# Designing a nanobody against shikimate kinase

The target is shikimate kinase from Sphaerobacteraceae: MRIAVVGVCASGKTTIVRALRQAGYDAYVVAQEHSIIPDLWRRSRPDHVVVLEADLETIRQRRGPAWPEWLYRTQCDRLADARANATVTIDTGALTVDETVRAILAAIESRE

The starting nanobody, numbered sequentially along its chain: QVQLQESGGGLVQAGGSLRLSCAVSGISASELTTYWYRQAPGKQRELVAIIADSGVIEYADSAKGRFTISRDNTKNTVYLQMDNLKPEDTAVYYCNADREEEFYWGQGTQVTVSS

Co-folded model of the target and the binder:
Amino acid sequence: MRIAVVGVCASGKTTIVRALRQAGYDAYVVAQEHSIIPDLWRRSRPDHVVVLEADLETIRQRRGPAWPEWLYRTQCDRLADARANATVTIDTGALTVDETVRAILAAIESRE
Amino acid sequence: QVQLQESGGGLVQAGGSLRLSCAVSGISASELTTYWYRQAPGKQRELVAIIADSGVIEYADSAKGRFTISRDNTKNTVYLQMDNLKPEDTAVYYCNADREEEFYWGQGTQVTVSS
Repeated sequence: MRIAVVGVCASGKTTIVRALRQAGYDAYVVAQEHSIIPDLWRRSRPDHVVVLEADLETIRQRRGPAWPEWLYRTQCDRLADARANATVTIDTGALTVDETVRAILAAIESRE
Repeated sequence: QVQLQESGGGLVQAGGSLRLSCAVSGISASELTTYWYRQAPGKQRELVAIIADSGVIEYADSAKGRFTISRDNTKNTVYLQMDNLKPEDTAVYYCNADREEEFYWGQGTQVTVSS
């Protein structure tokens, strides 16, 4: 089972992938937020795609106040195909790492 | 330890050119998304250019057509070529990078464009 994790910069992708791997899952990051290819995430043929979201205020708390709104919106737009096909979309500004991992695994189990 | 060191700033006349360097140590520059920011006196810091680890490049409107970001993996360095410089380009320029949401900053290099 292959789990692609995508999201805007500073949405928590690396932290969540590490936690999923520690739980024994084949999880990995796809840099969809940096891609002009709308469906880059599909190329690795994942069984599930997980979209992590955070609002601009949360991103600025993590990256600093100079993080531009135009870049945030561009990255959100690049995630549109992944969001439309996501097993789950999770707001990481609202949840802990453990809560996020549990929500991901619950969503995967309901689809299997 | 990942470190970023900017260089190449200085005094230049309007219409001139400078090439800024961001030397990367502790990691391959090809694993980083690298950003150039600038901060002019009395202004907020602003993003100028991005080169993603994938090689995708983005520019702020103020930089389009005059500035070029590039990466040389053999020298482990990211560059900002600045052409047709104007006095409003006067600022401290900062190299910033991330890898899987770990963030790094350089100390900055001063660019001064005289009329």

Every structure here is predicted, and each verdict on binding comes from assessing the modelled interface rather than from an experiment.

## The CDR1 and CDR2 surface

The first design changes the binder's Tyr35, in CDR1, to Arg, and predicted binding is far weaker than at the start. The tyrosine packs against the target's Arg63 and Trp67, whereas the variant cannot be docked with confidence. Losing a flat ring and putting a positive charge beside the target's arginine could both contribute.

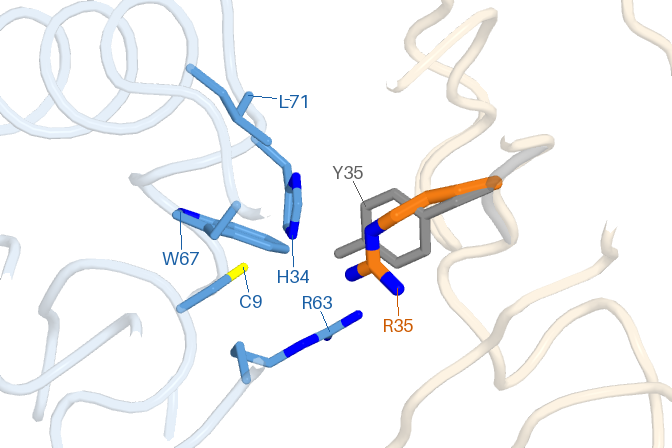
Tyr35 to Arg, overlaid on the earlier pose near the target's Arg63 and Trp67, with the old side chain gray, the new one orange and target residues blue. Dashes in these pictures mark polar contacts in a single prediction; the discussion ignores those that don't recur across predictions.

With Tyr35 to Glu, the binder is less likely to bind, by the model. Glutamate could in principle pair with the target's Arg63, yet no reliable complex emerges. A complementary charge apparently cannot replace the ring's packing, so the starting sequence remains the running best.

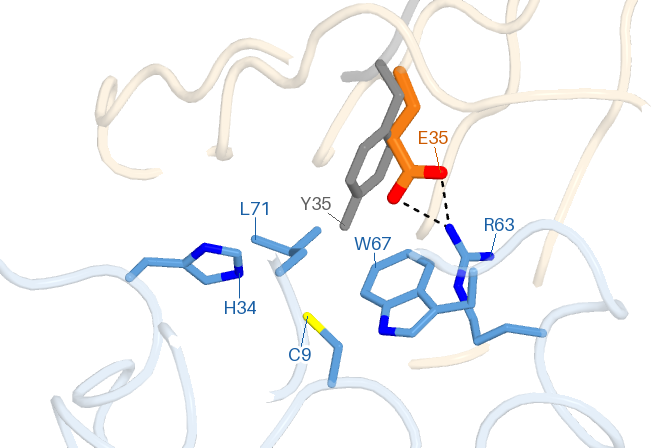
Tyr35 to Glu, with the target's Arg63 and Trp67.

Next comes Val56 to Leu in CDR2, which outperforms the start by a wide margin in silico. Valine only grazes the target's His34 and Arg78, while leucine settles against the target's His34 and Ile36. Its extra carbon probably supplies the reach to bury hydrophobic surface on this loop. This design becomes the running best.

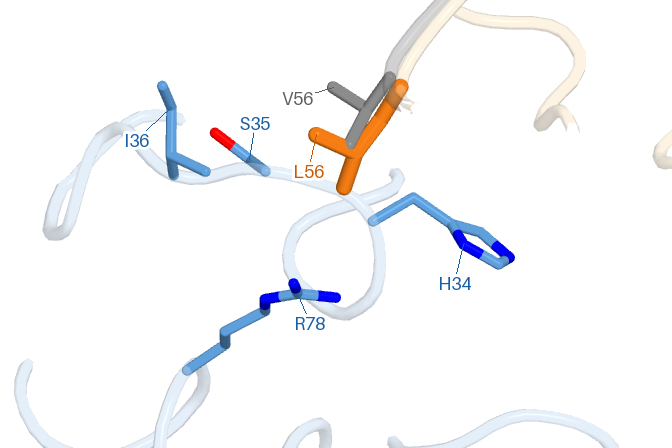
Val56 to Leu, with the target's His34, Ile36 and Arg78.

Tyr35 to Arg, now on the Leu56 background, makes predicted binding much weaker. In the running best the tyrosine lies against the target's Trp67, and with arginine the placement again becomes uncertain. The added CDR2 packing does not seem to compensate.

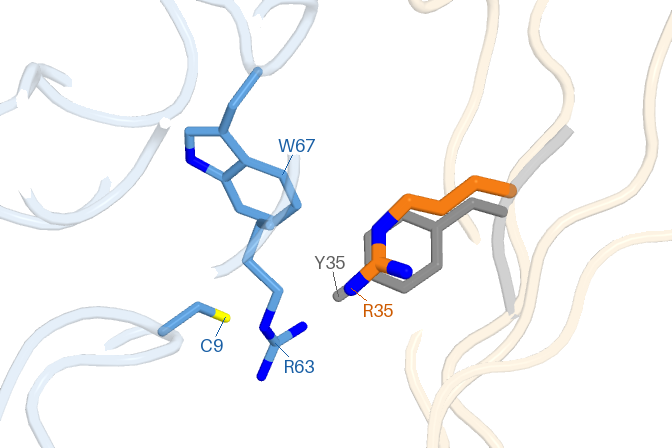
Tyr35 to Arg in the Leu56 design, with the target's Arg63 and Trp67.

Changing Tyr35 to Asn gives a design that badly underperforms in silico. No dependable binding geometry is found. Asparagine is neutral, so unwanted charge cannot be the whole story at this position; a short amide probably cannot cover the target's Trp67 as a ring does.

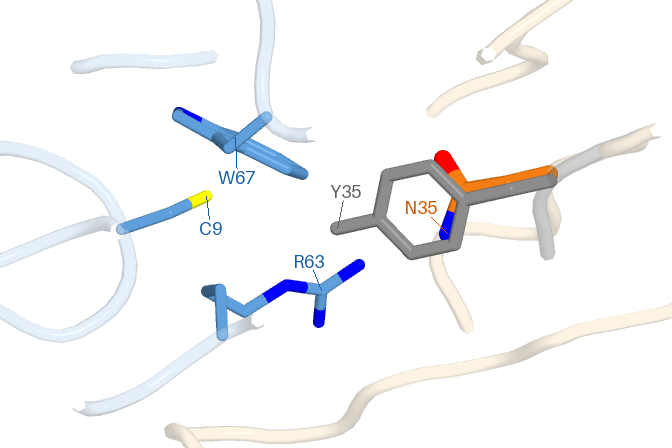
Tyr35 to Asn, with the target's Cys9, Arg63 and Trp67.

After Ile50 to Ser in CDR2, predicted binding is essentially unchanged. Isoleucine rests on the target's Leu71, in a helix, and serine makes no lasting contact. The binder's Glu58 now touches that leucine, which may offset the loss. The running best keeps Ile50.

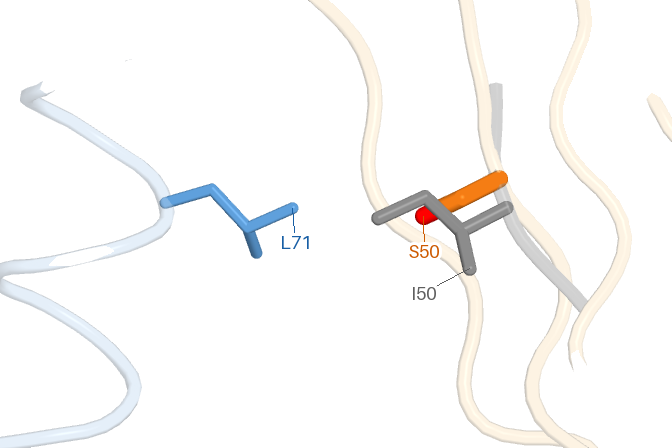
Ile50 to Ser, with the target's Leu71.

## Around the target's Arg63 and His34

Asp98 to Leu, in CDR3, leaves the binder far less likely to bind, by the model. The aspartate forms a salt bridge with the target's Arg63, and the leucine design has no trustworthy pose. Leucine branches much like aspartate but is uncharged, which suggests that the charge matters.

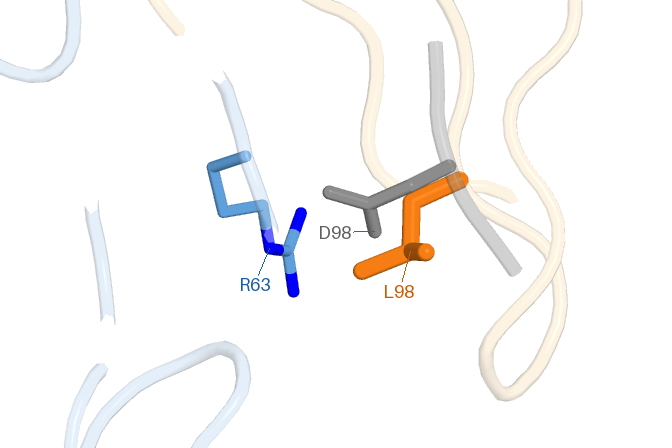
Asp98 to Leu, with the target's Arg63.

Back in CDR1, Tyr35 to Phe underperforms the running best in silico. Phenylalanine keeps the contact with the target's Trp67 and adds packing on its Arg63, while the binder's Glu101 gains a hydrogen bond to the backbone of the target's Ala10. These contacts do not explain the decline. A ring appears sufficient to preserve a pose, but tyrosine's hydroxyl may contribute something more.

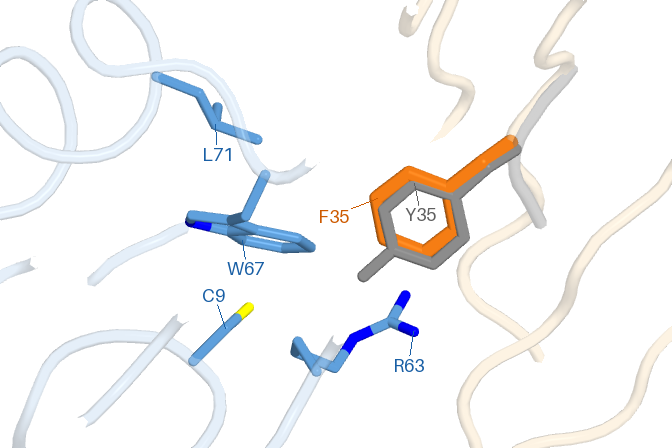
Tyr35 to Phe, with the target's Arg63, Trp67 and Leu71.

For Thr33 to Gln, also in CDR1, the model finds binding about equally likely. Both side chains lean on the target's His34, and the longer amide finds no new partner. The position seems to allow some variation in size, and the edit is not carried forward.

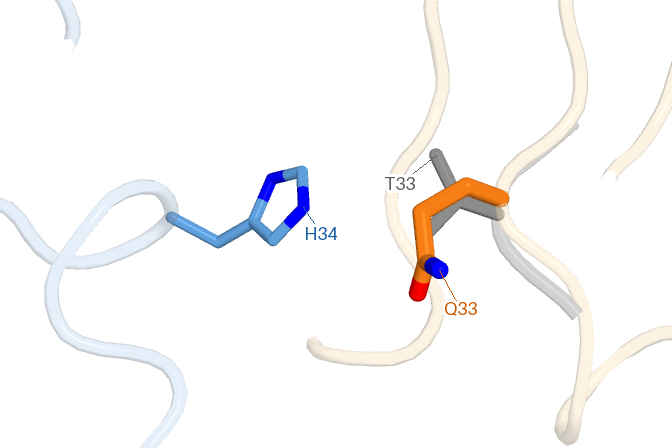
Thr33 to Gln, with the target's His34.

Replacing the binder's Asp98 with Phe makes predicted binding far weaker. The carboxylate that paired with the target's Arg63 is gone, and the complex cannot be modelled reliably. Aromatic rings can stack against arginine, but here that possibility does not appear to substitute for an acid.

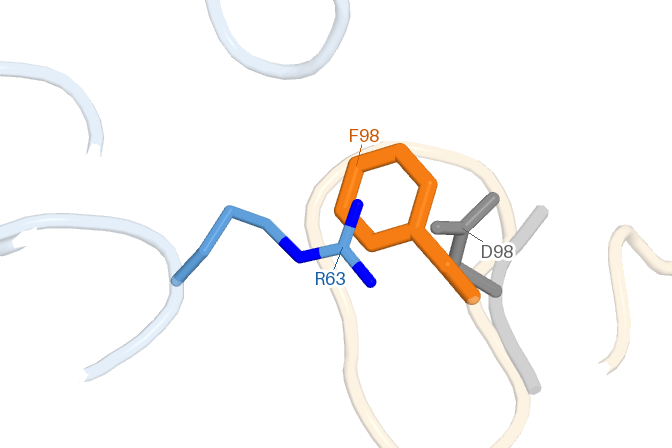
Asp98 to Phe, with the target's Arg63.

## CDR3 and the phosphate-binding loop

The next design takes Glu101 to Ala in CDR3, and it is less likely to bind, by the model. In the running best, the glutamate packs on the target's Gly12 and hydrogen-bonds to the backbone of Gly12 and Lys13, as well as to Thr15. This stretch of the target is the P-loop, whose backbone NH groups normally cradle nucleotide phosphates. A carboxylate plausibly mimics a phosphate, whereas alanine holds no persistent contact. A new hydrogen bond from the binder's Tyr35 to the target's Arg63 does not make up the difference.

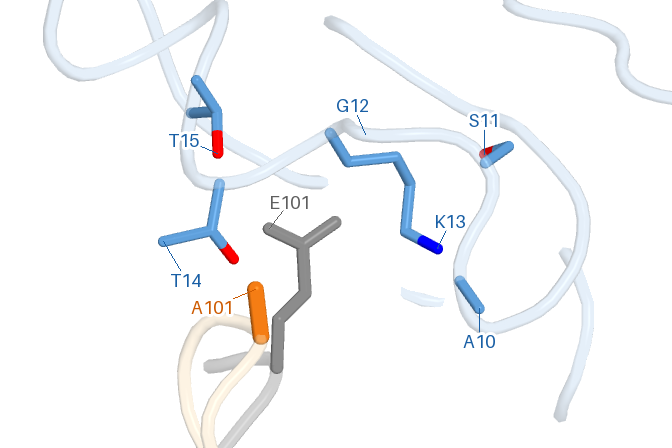
Glu101 to Ala, with the target's Gly12, Lys13 and Thr15.

Glu101 to Leu heavily underperforms in silico. Leucine gives up the hydrogen bonds and packs on the target's Ala10 and Arg62 instead. The binder's Phe103 also reaches that arginine, and its Leu56 picks up the target's Ser35. Extra packing seems a poor trade here, perhaps because a greasy side chain obstructs the loop's polar groups without satisfying them, a penalty that little alanine would largely escape.

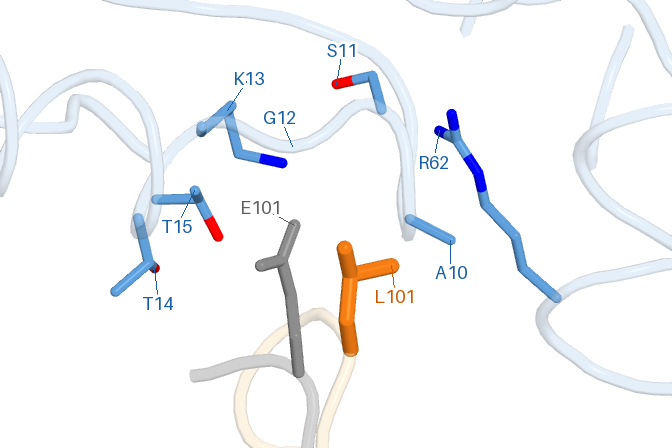
Glu101 to Leu, with the target's Ala10, Gly12, Lys13 and Arg62.

With Glu101 to Phe, predicted binding is much weaker than for the running best. The model no longer settles on a convincing arrangement. The likely reading is that a bulky ring neither fits the target's loop nor accepts its hydrogen bonds, so Glu101 stays.

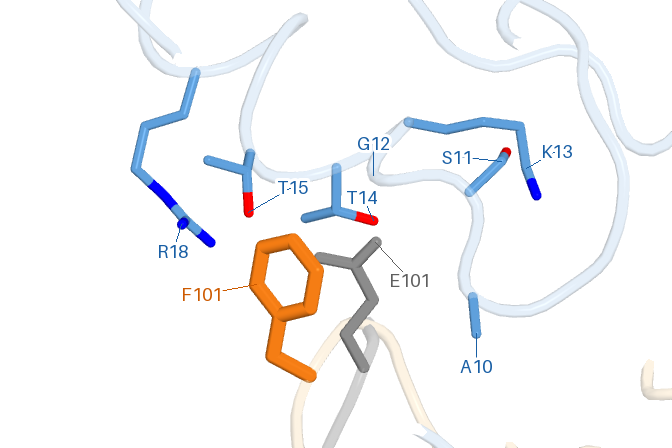
Glu101 to Phe, superimposed on the earlier pose beside the target's Ala10 through Thr15.

Changing the binder's Asp98 to Glu outperforms the running best in silico. The salt bridge to the target's Arg63 disappears, and the glutamate merely brushes its Cys9. Meanwhile the binder's Glu101 gains a hydrogen bond to the backbone of the target's Ala10 and packs on its Lys13. The benefit may therefore be indirect, with the longer acid letting CDR3 seat better in the loop, and that particular salt bridge looks dispensable. The edit is carried forward alongside Leu56.

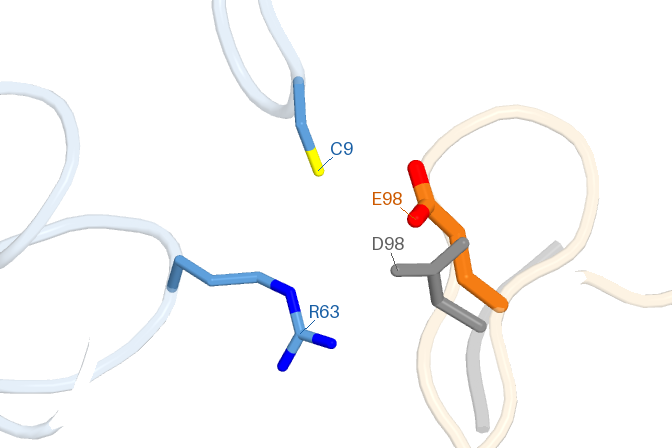
Asp98 to Glu, with the target's Cys9 and Arg63.

Arg99 to His, the neighbouring CDR3 position, makes the design more likely to bind, by the model. Neither residue keeps a contact with the target, and the only new proximity puts the binder's Glu98 near the target's Glu33, a pairing of like charges. The contacts leave the gain unexplained, though a change in loop shape or reduced positive charge could be involved. His99 joins the running best.

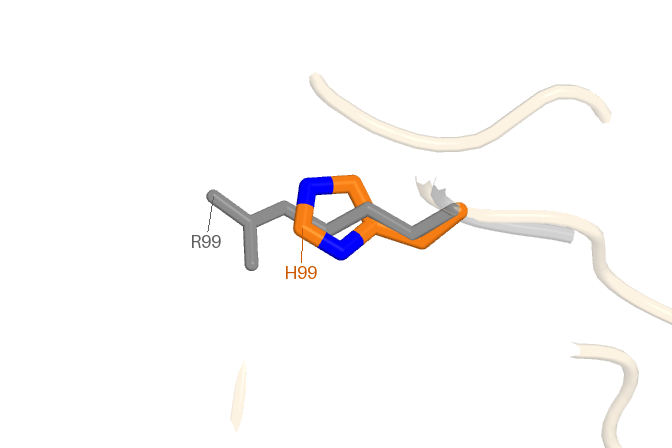
Arg99 to His, with no target residue near enough to be drawn.

When the binder's Glu98 goes to Gln, predicted binding becomes far weaker. Glutamine relieves the like-charge pairing with the target's Glu33 and makes only a glancing contact with its Cys9. Further along CDR3, Glu100 loses its backbone hydrogen bond to the target's Thr14. The binder's Glu101 gains packing on that threonine but loses both its packing and its hydrogen bond at the target's Ala10. Since glutamine nearly matches glutamate in shape, this suggests, as leucine and phenylalanine did, that negative charge at 98 helps position CDR3.

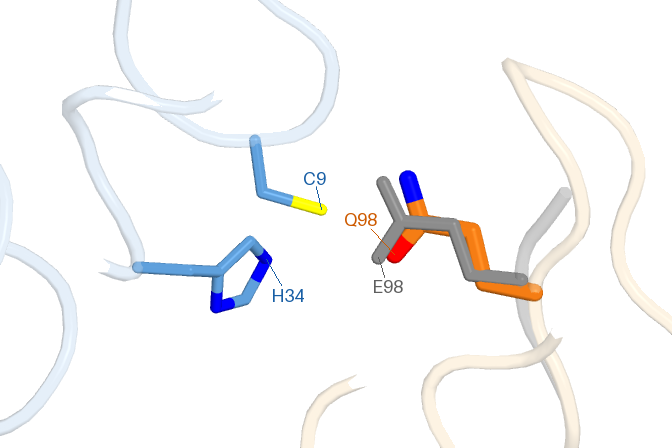
Glu98 to Gln, with the target's Cys9 and His34.

Shortening the binder's Glu101 to Asp gives a design that underperforms in silico. In the running best, glutamate hydrogen-bonds along the target's backbone from Ala10 through Thr14 and forms a salt bridge with Lys13. Aspartate lacks that bridge, bonding instead to the backbone of the target's Thr14 and Thr15 and packing on Gly12 and Thr14. Farther away, the binder's Leu47 and Leu56 lose the target's Trp70 and Ile36, respectively, and Glu98 no longer sits near the target's Glu33. The shorter acid probably cannot reach as deeply and may pull the whole binder slightly out of place. The edit is dropped.

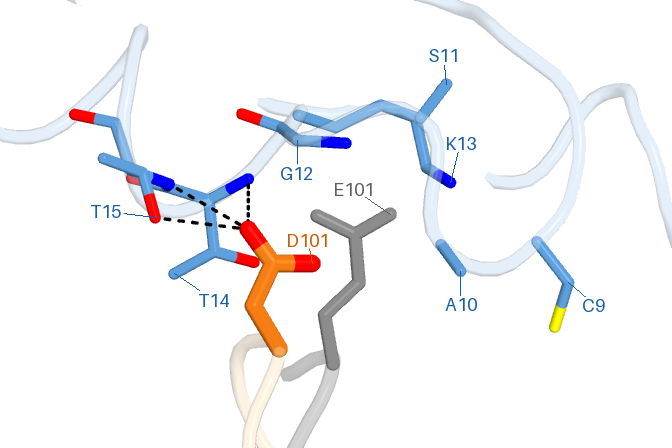
Glu101 to Asp, with the target's Ala10 through Thr15, including Lys13.

## The whole interface

The best design overall combines Val56 to Leu, Asp98 to Glu and Arg99 to His. Its predicted binding is far stronger than at the start, and its interface is modelled with confidence.

Its sequence is: QVQLQESGGGLVQAGGSLRLSCAVSGISASELTTYWYRQAPGKQRELVAIIADSGLIEYADSAKGRFTISRDNTKNTVYLQMDNLKPEDTAVYYCNAEHEEEFYWGQGTQVTVSS

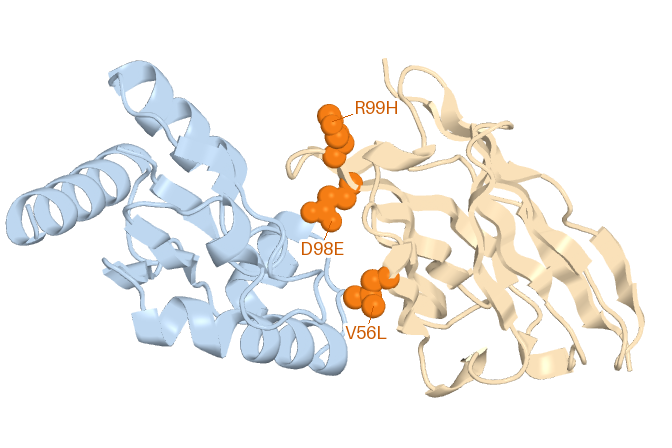
The final complex, with the target pale blue, the binder pale orange and the side chains changed from the start shown as orange spheres.

The predictions favor a binder that places a long acidic side chain in the target's P-loop. The binder's Glu101 fills that role, accepting backbone hydrogen bonds and pairing with the target's Lys13; shorter or hydrophobic replacements all fare worse. Beside it, the binder's Glu100 contacts the target's Thr14 and Arg18, although that position is untested. Binder position 98 should also stay acidic, with Glu preferred to Asp and uncharged replacements avoided. His is favored over Arg at 99, for reasons that remain unclear.

Outside CDR3, the predictions favor the binder's Tyr35 against the target's Trp67, where even Phe falls short and Arg, Glu or Asn leave the pose uncertain. Binder position 56 benefits from a hydrophobic side chain long enough to meet the target's His34 and Ile36, as Leu does. Binder positions 33 and 50 look more forgiving, on the evidence of one edit each. Above all, avoid trading the CDR3 acids or the CDR1 tyrosine for extra packing, since more contact alone does not mean stronger predicted binding.